# Redesigning a minibinder for 6-carboxy-5,6,7,8-tetrahydropterin synthase

The target is 6-carboxy-5,6,7,8-tetrahydropterin synthase from Gemmatimonadota.

Target sequence: MFLLNVKASYDSAHFLRNYKGKCENLHGHHYVVEAGLAFEDVGEGGMAFDFGDAKRHLRAIANELDHRNINDIPPFTELEPSAENQARWIFQQMQARLGAEGQNLVYVKVWETPNQWAQYSPKPTW

Starting binder: GIERVEINPKKLSMIFEVNGKKLQMDFDYPDMSEKAFLEHLLNMGSKYGRSIEGAAELVANMVKSELGLSDKDMAELKKKIAEELKELEKEQ

This is the structural model for those sequences.
């Protein structure tokens, strides 16, 4: 059993629409997003999956958020762009991009700062 | 017009006043020094190195919708952000 982790970063602004009735400030973050894929064994060449492919897919998704106000990007035009909702949305995008290996995606973790993160897993490990 | 562009590395924040509307952007970058903040801004705008113009472009993009900027206002905003970044770089 092997767990592969890849990460990407993006710098984005957002506001939360209903947080204590204050929406007058934008908040800038340096986000780090991680995706975990699980495999039972390695293939030919001693790799369970190509890190380059996993990183490319994750980076493409991060680039959709990078250098923007996340509140302008569907589904965040309606959904609050919390770290929790970003983690679930990125999981769904990554899963679709991976095709057959989408079933191997276990988690997406979004670090809003180095001190705090939210993680989404459709099959909870707790 | 663009009445105010302020970048405050000590507070990790920026203030914009455009057509009478004021917007503050606070960067939640814990424990980042003012020098590290400036370097981070300058490096987020170019994959191949530091860029004042790249940083100004990206900052302007992050605030565009909240300030309701036209294309003309965007060009002026980018110029003023670049000017602020240049001044801050001299102070290092």
């Amino acid at each position: 059993m092997f767990l592969l982790n890849v990460k990407a970063s993006y710098d984005s602004a957002h506001f939360l629409r209903n947080y204590k009735g204050k929406c007058e400030n934008l908040h800038g973050h340096h986000y780090v997003v991680e995706a975990g894929l699980a495999f039972e064994d390695v293939g030919e060449g001693g790799m369970a999956f190509d890190f380059g492919d996993a990183k490319r897919h994750l980076r493409a998704i991060a680039n959709e958020l990078d250098h923007r106000n996340i509140n302008d990007i569907p589904p965040f035009t309606e959904l609050e762009p919390s770290a929790e909702n970003q983690a679930r949305w990125i999981f769904q995008q990554m899963q679709a991009r991976l095709g057959a290996e989408g079933q191997n995606l276990v988690y997406v973790k979004v670090w809003e700062t180095p001190n705090q993160w939210a993680q989404y897993s459709p099959k909870p490990t707790w | 017009g663009i009445e105010r562009v302020e970048i405050n590395p000590k507070k990790l924040s920026m203030i914009f006043e455009v057509n009478g509307k004021k917007l503050q952007m606070d960067f939640d970058y814990p424990d980042m020094s003012e020098k590290a903040f400036l370097e981070h801004l300058l490096n987020m705008g170019s994959k191949y190195g530091r860029s004042i113009e790249g940083a100004a472009e990206l900052v302007a993009n992050m605030v565009k919708s909240e300030l309701g900027l036209s294309d003309k206002d965007m060009a002026e905003l980018k110029k003023k952000i670049a000017e602020e970044l240049k001044e801050l770089e001299k102070e290092q």

All structures and effects on binding described here come from computer prediction, and none has been measured in a laboratory.

Step 1. Problem: The binder's Tyr29, in a loop, hydrogen-bonds to the target's Asp11 and rests against its His29 and His30. What happens on changing tyrosine 29 to asparagine? Solution: Predicted affinity is lower, and the starting design remains the running best. Asn29 only grazes the target's Pro114. The binder's Asp31 gains a hydrogen bond to the target's Asn115, but its Pro30 comes away from the target's Thr113 and Pro114. Asparagine is probably too short to do the tyrosine's work.

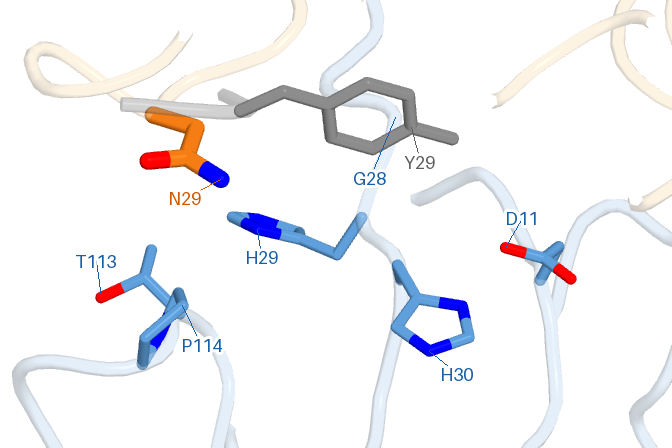
Tyrosine 29 to asparagine near the target's Asp11, His29, His30 and Pro114, with the old side chain gray, the new one orange and target residues blue. In every panel, a dashed line is a polar contact in that particular model; the text goes by what most predictions agree on, which may be fewer bonds.

Step 2. Problem: Leu58, in the binder's second helix, lies against the target's His67. How does the design respond to changing leucine 58 to tyrosine? Solution: Predicted affinity is higher, so Tyr58 enters the running best. It also lies against His67, and the binder's Met44 now packs against that histidine too. A snugger fit around His67 may account for the gain.

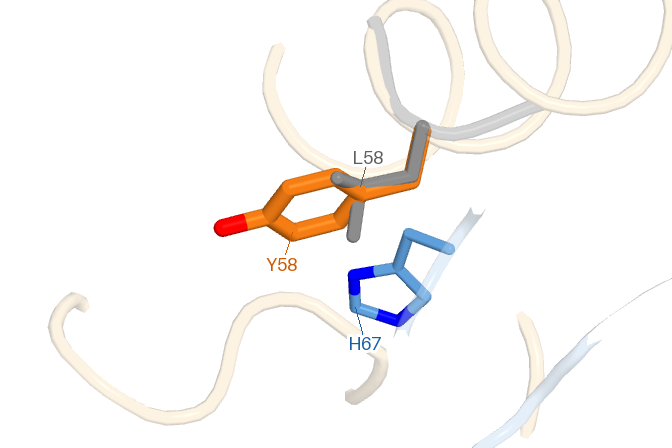
Leucine 58 to tyrosine, beside the target's His67.

Step 3. Problem: The binder's Tyr29 still touches the target's Asp11, His29 and His30. What comes of changing tyrosine 29 to threonine? Solution: Predicted affinity is far lower, and tyrosine stays. The model cannot place this binder with confidence, so there are no new contacts to read. Threonine has a hydroxyl, but presumably lacks both the reach to bring it to Asp11 and a ring to cover the histidines.

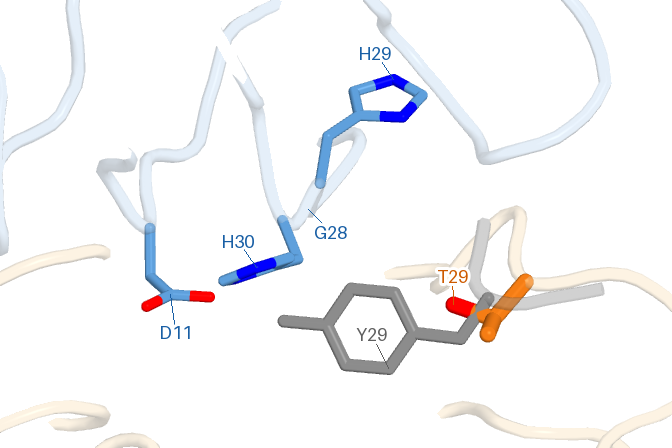
Tyrosine 29 to threonine, with the target's Asp11, Gly28, His29 and His30.

Step 4. Problem: The binder's Tyr58 leans on the target's His67. What is the effect of changing tyrosine 58 to phenylalanine, which removes the hydroxyl? Solution: The replacement gives lower predicted affinity and is dropped. Phe58 touches the target's Asp11 and His67, but the binder's Met44 stops packing against His67, and its Glu66 sits near the target's like-charged Asp72. These shifts may outweigh the added contact.

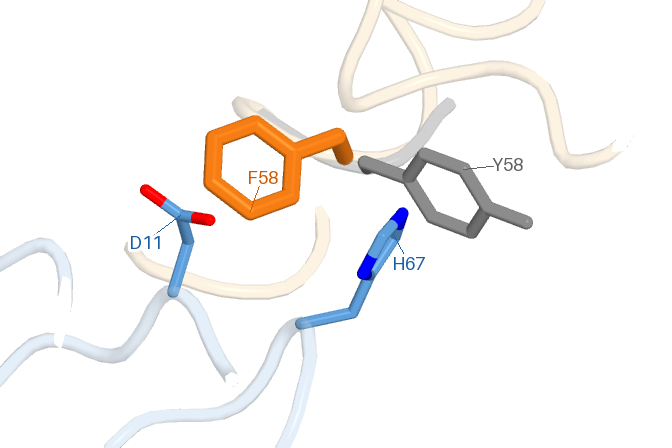
Tyrosine 58 to phenylalanine, with the target's Asp11 and His67.

Step 5. Problem: In the binder's second helix, Tyr58 touches the target's His67 and Val63 touches the target's Leu26. What if we change tyrosine 58 to asparagine and valine 63 to leucine? Solution: Predicted affinity is lower, and neither replacement is kept. Asn58 still meets His67, while Leu63, despite being larger than valine, hardly reaches Leu26. That weakened hydrophobic contact is a possible cause, though this step alone cannot separate the two replacements.

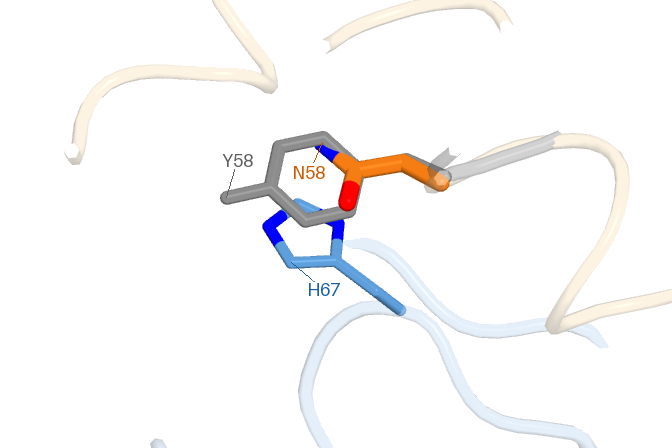
Tyrosine 58 to asparagine, next to the target's His67.

Step 6. Problem: The binder's Tyr29 offers a ring to the target's His29 and His30 and a hydrogen bond to its Asp11. How does changing tyrosine 29 to phenylalanine turn out? Solution: The result is lower predicted affinity, so Tyr29 remains. Phe29 keeps both histidine contacts but cannot make the bond to Asp11. Together with the asparagine and threonine results, this suggests that the site needs a hydroxyl held at the end of a ring.

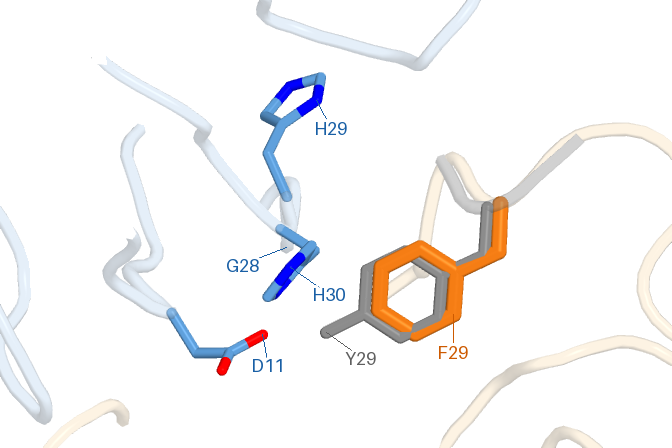
Tyrosine 29 to phenylalanine, with the target's Asp11, Gly28, His29 and His30.

Step 7. Problem: The binder's Tyr58 sits against the target's His67. What does changing tyrosine 58 to asparagine do by itself? Solution: Predicted affinity is higher, and the Asn58 design becomes the running best. Asparagine keeps the packing and adds a hydrogen bond to His67, so a compact side chain may fit here more comfortably than a ring. The comparison also points to Leu63 as the liability in step 5.

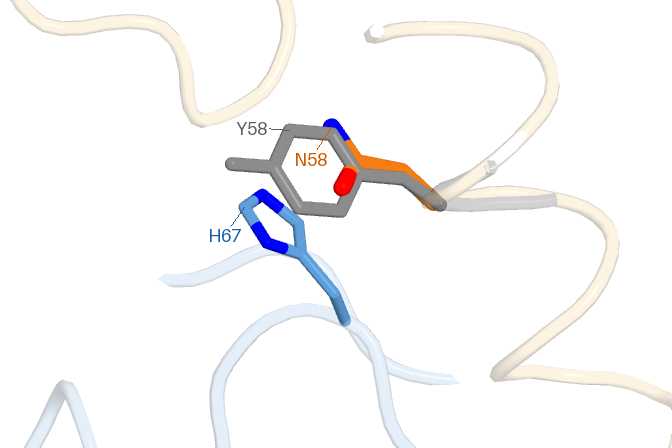
Tyrosine 58 to asparagine, shown with the target's His67.

Step 8. Problem: Phe27, in the binder's third strand, covers the target's Gly28, while Glu66, in its second helix, rests on the target's Phe15 and Leu26. What follows from changing phenylalanine 27 to leucine and glutamate 66 to alanine? Solution: This pair has far lower predicted affinity and is discarded. No reliable bound arrangement emerges. Both replacements shrink side chains and might leave gaps at the interface or within the binder, but their shares of the loss are unknown.

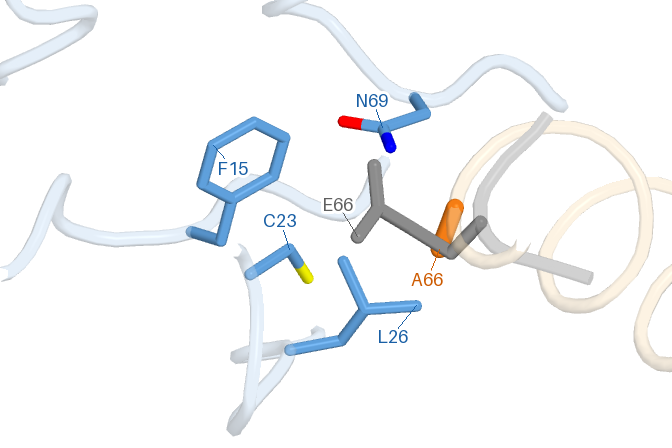
Glutamate 66 to alanine, with the target's Phe15, Cys23, Leu26 and Asn69.

Step 9. Problem: Met44, in the binder's first helix, touches the target's Asp11 and His67, whereas Asp73, in its third helix, has no lasting contact with the target. What happens when we change methionine 44 to leucine and aspartate 73 to glutamate? Solution: Predicted affinity comes out lower, leaving the running best unchanged. Leu44 keeps both contacts and makes a backbone hydrogen bond to His67, and Glu73 also forms no lasting contact. The contacts do not explain this loss.

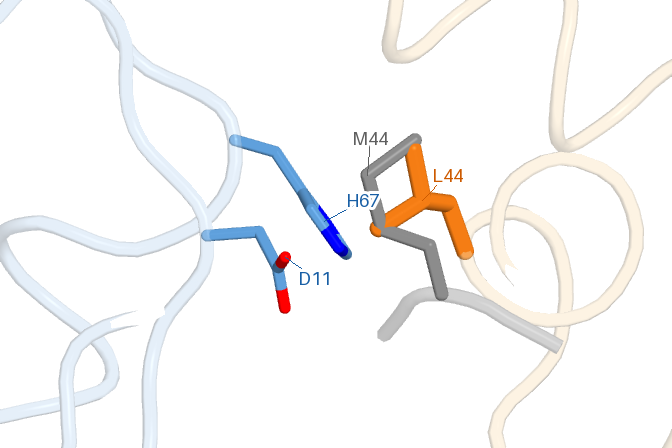
Methionine 44 to leucine, with the target's Asp11 and His67.

Step 10. Problem: Gln24, in the binder's third strand, pairs backbone to backbone with the target's Leu26. His40, in its first helix, hydrogen-bonds to the target's Asp11 and packs against that residue and His30. How does the binder fare on changing glutamine 24 to isoleucine and histidine 40 to asparagine? Solution: Predicted affinity is far lower, and both replacements are set aside. The model finds no convincing placement for the binder. Losing the histidine ring beside Asp11 is a plausible cause, but the isoleucine could also contribute.

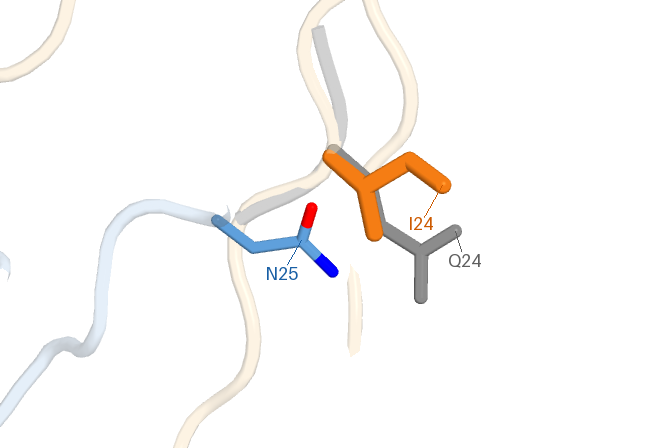
Glutamine 24 to isoleucine, near the target's Asn25.

Step 11. Problem: Asp26, in the binder's third strand, hydrogen-bonds to the target's Asn25 and pairs with the backbone of its Leu26 and Gly28. The binder's Val63 touches that same leucine. What results from changing aspartate 26 to asparagine and valine 63 to threonine? Solution: Far lower predicted affinity rules out the pair. The backbone pairing survives, but the bond to Asn25 goes, Thr63 scarcely meets Leu26, and the binder's Met62 loses the target's Ser12 and Arg68. Threonine is about valine's size but polar, which may suit a leucine neighbor poorly, although neither replacement is isolated here.

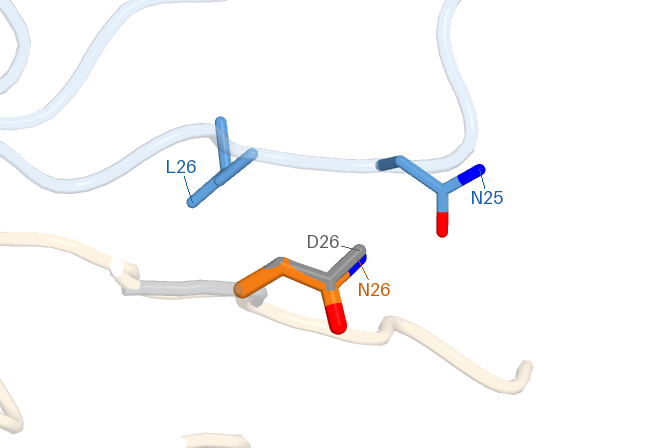
Aspartate 26 to asparagine, with the target's Asn25 and Leu26.

Step 12. Problem: Asp28, in a binder loop, makes a backbone hydrogen bond with the target's Gly28 and rests against its His29. What does changing aspartate 28 to alanine do? Solution: Predicted affinity is lower, so aspartate is retained. Ala28 preserves the backbone bond but no longer touches His29, suggesting that the side chain makes a contribution of its own.

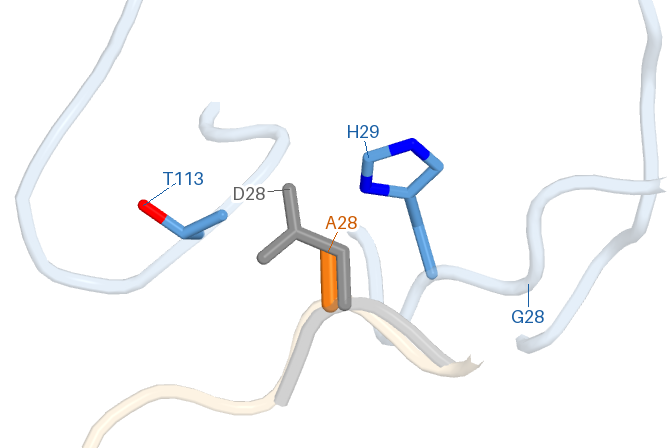
Aspartate 28 to alanine, with the target's Gly28, His29 and Thr113.

Step 13. Problem: The binder's Asp26 bonds to the target's Asn25 and to the backbone of its Leu26 and Gly28. What about changing aspartate 26 to leucine? Solution: Predicted affinity is about the same, and the running best keeps aspartate. The new leucine holds both backbone pairings and loses the bond to Asn25, while the binder's Met25 picks up the target's Ala13. The bond to Asn25 therefore seems dispensable, or at least easy to offset.

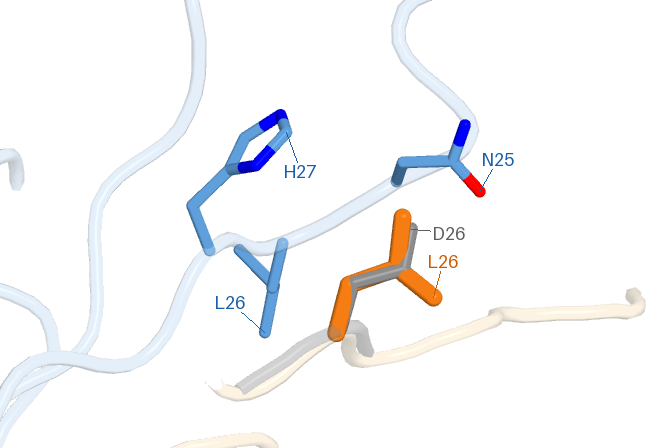
Aspartate 26 to leucine, with the target's Asn25, Leu26 and His27.

Step 14. Problem: The binder's Asp26 bonds to the target's Asn25, Leu26 and Gly28, and the adjacent Phe27 lies over that glycine. What is the outcome of changing aspartate 26 to asparagine and phenylalanine 27 to isoleucine? Solution: Predicted affinity is far lower, and neither is carried forward. The backbone pairing and Gly28 contact persist, while the bond to Asn25 disappears. The binder's Tyr29 also loses the target's Asp11 and His29 and touches its Pro114 instead. Phe27 may help position that tyrosine, but Asn26 appears in two large losses and cannot be cleared.

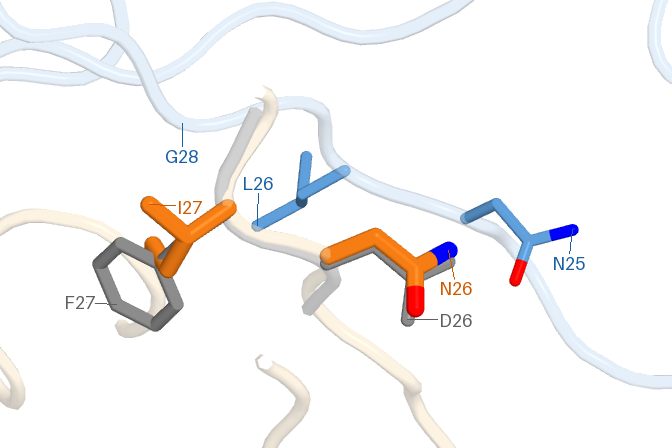
Aspartate 26 to asparagine and phenylalanine 27 to isoleucine, with the target's Asn25, Leu26 and Gly28.

Step 15. Problem: The binder's Asn58 both packs against and hydrogen-bonds to the target's His67. What happens on changing asparagine 58 to lysine? Solution: Lysine gives lower predicted affinity and is not adopted. It touches His67 without the hydrogen bond, and its long, charged side chain may be awkward to accommodate here.

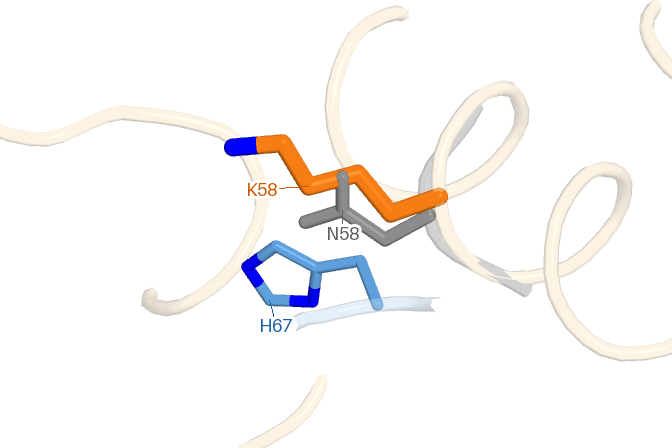
Asparagine 58 to lysine, beside the target's His67.

Step 16. Problem: The binder's Asn58 retains its packing and hydrogen bond with the target's His67. How does changing asparagine 58 to serine compare? Solution: Predicted affinity is essentially unchanged, and Asn58 stays in the running best. Serine reproduces both interactions, which fits the idea that a small side chain is enough at this position.

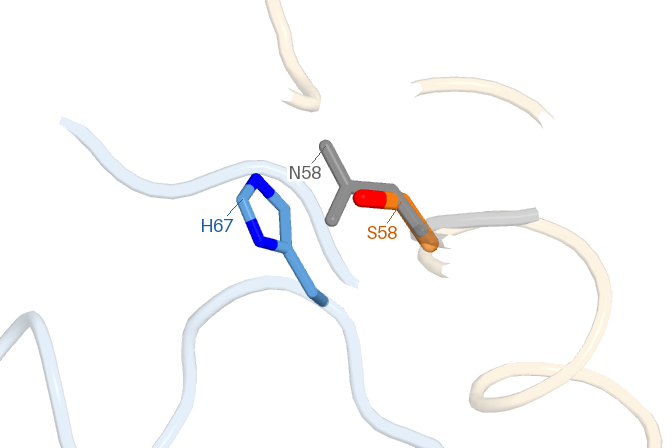
Asparagine 58 to serine, beside the target's His67.

Step 17. Problem: The binder's Gln24 pairs with the backbone of the target's Leu26, and its Asn58 packs against and bonds to the target's His67. What comes of changing glutamine 24 to glutamate and asparagine 58 to alanine? Solution: Predicted affinity is higher, and both replacements join the running best. Glu24 keeps the backbone bond, and Ala58 touches His67 without a hydrogen bond, so that bond is apparently not essential. The contacts do not account for the gain. Alanine's preference for helices or glutamate's charge might help, but neither replacement is tested alone.

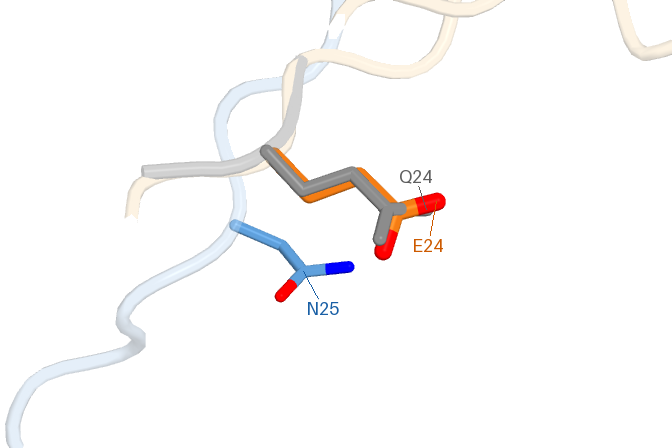
Glutamine 24 to glutamate, near the target's Asn25.

The best design overall is the one from step 17, which differs from the start by glutamine 24 to glutamate and leucine 58 to alanine. Its predicted affinity is far higher than the starting binder's, and its interface is modelled with confidence.

Final binder: GIERVEINPKKLSMIFEVNGKKLEMDFDYPDMSEKAFLEHLLNMGSKYGRSIEGAAEAVANMVKSELGLSDKDMAELKKKIAEELKELEKEQ

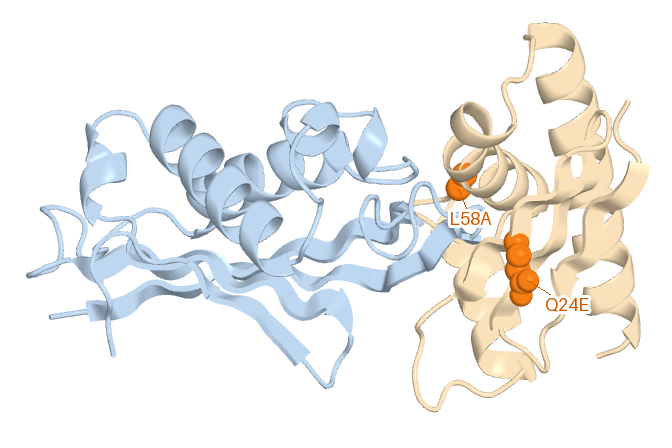
The whole final complex, with the target pale blue, the binder pale orange and the side chains that differ from the start as orange spheres.

So what does this target want? The predictions favor a binder that pairs its backbone at positions 24, 26 and 28 with the target's Leu26 and Gly28. Position 26 accepts aspartate or leucine, while position 28 prefers aspartate to alanine. The clearest side-chain requirement is the binder's Tyr29, with its ring against the target's His29 and His30 and its hydroxyl at Asp11. The binder's His40 and Met44 also meet Asp11, and its Pro30 covers the target's Thr113 and Pro114.

Along the binder's second helix, the predictions favor a small residue at 58 facing the target's His67: asparagine, serine or, alongside Glu24, alanine. The binder's Leu23, Met25, Val63 and Glu66 surround the target's Leu26, with valine preferred over leucine at 63. Its Met62 spans the target's Ser12, Ala13, His67 and Arg68, and its Ser65 bonds to the target's Asp72, though neither is varied here.

The predictions argue against replacing the binder's Tyr29 and against long or bulky side chains at 58. They also urge caution over shrinking Phe27, His40 or Glu66, or introducing Ile24, Asn26 or Thr63, although each of those warnings rests on paired replacements.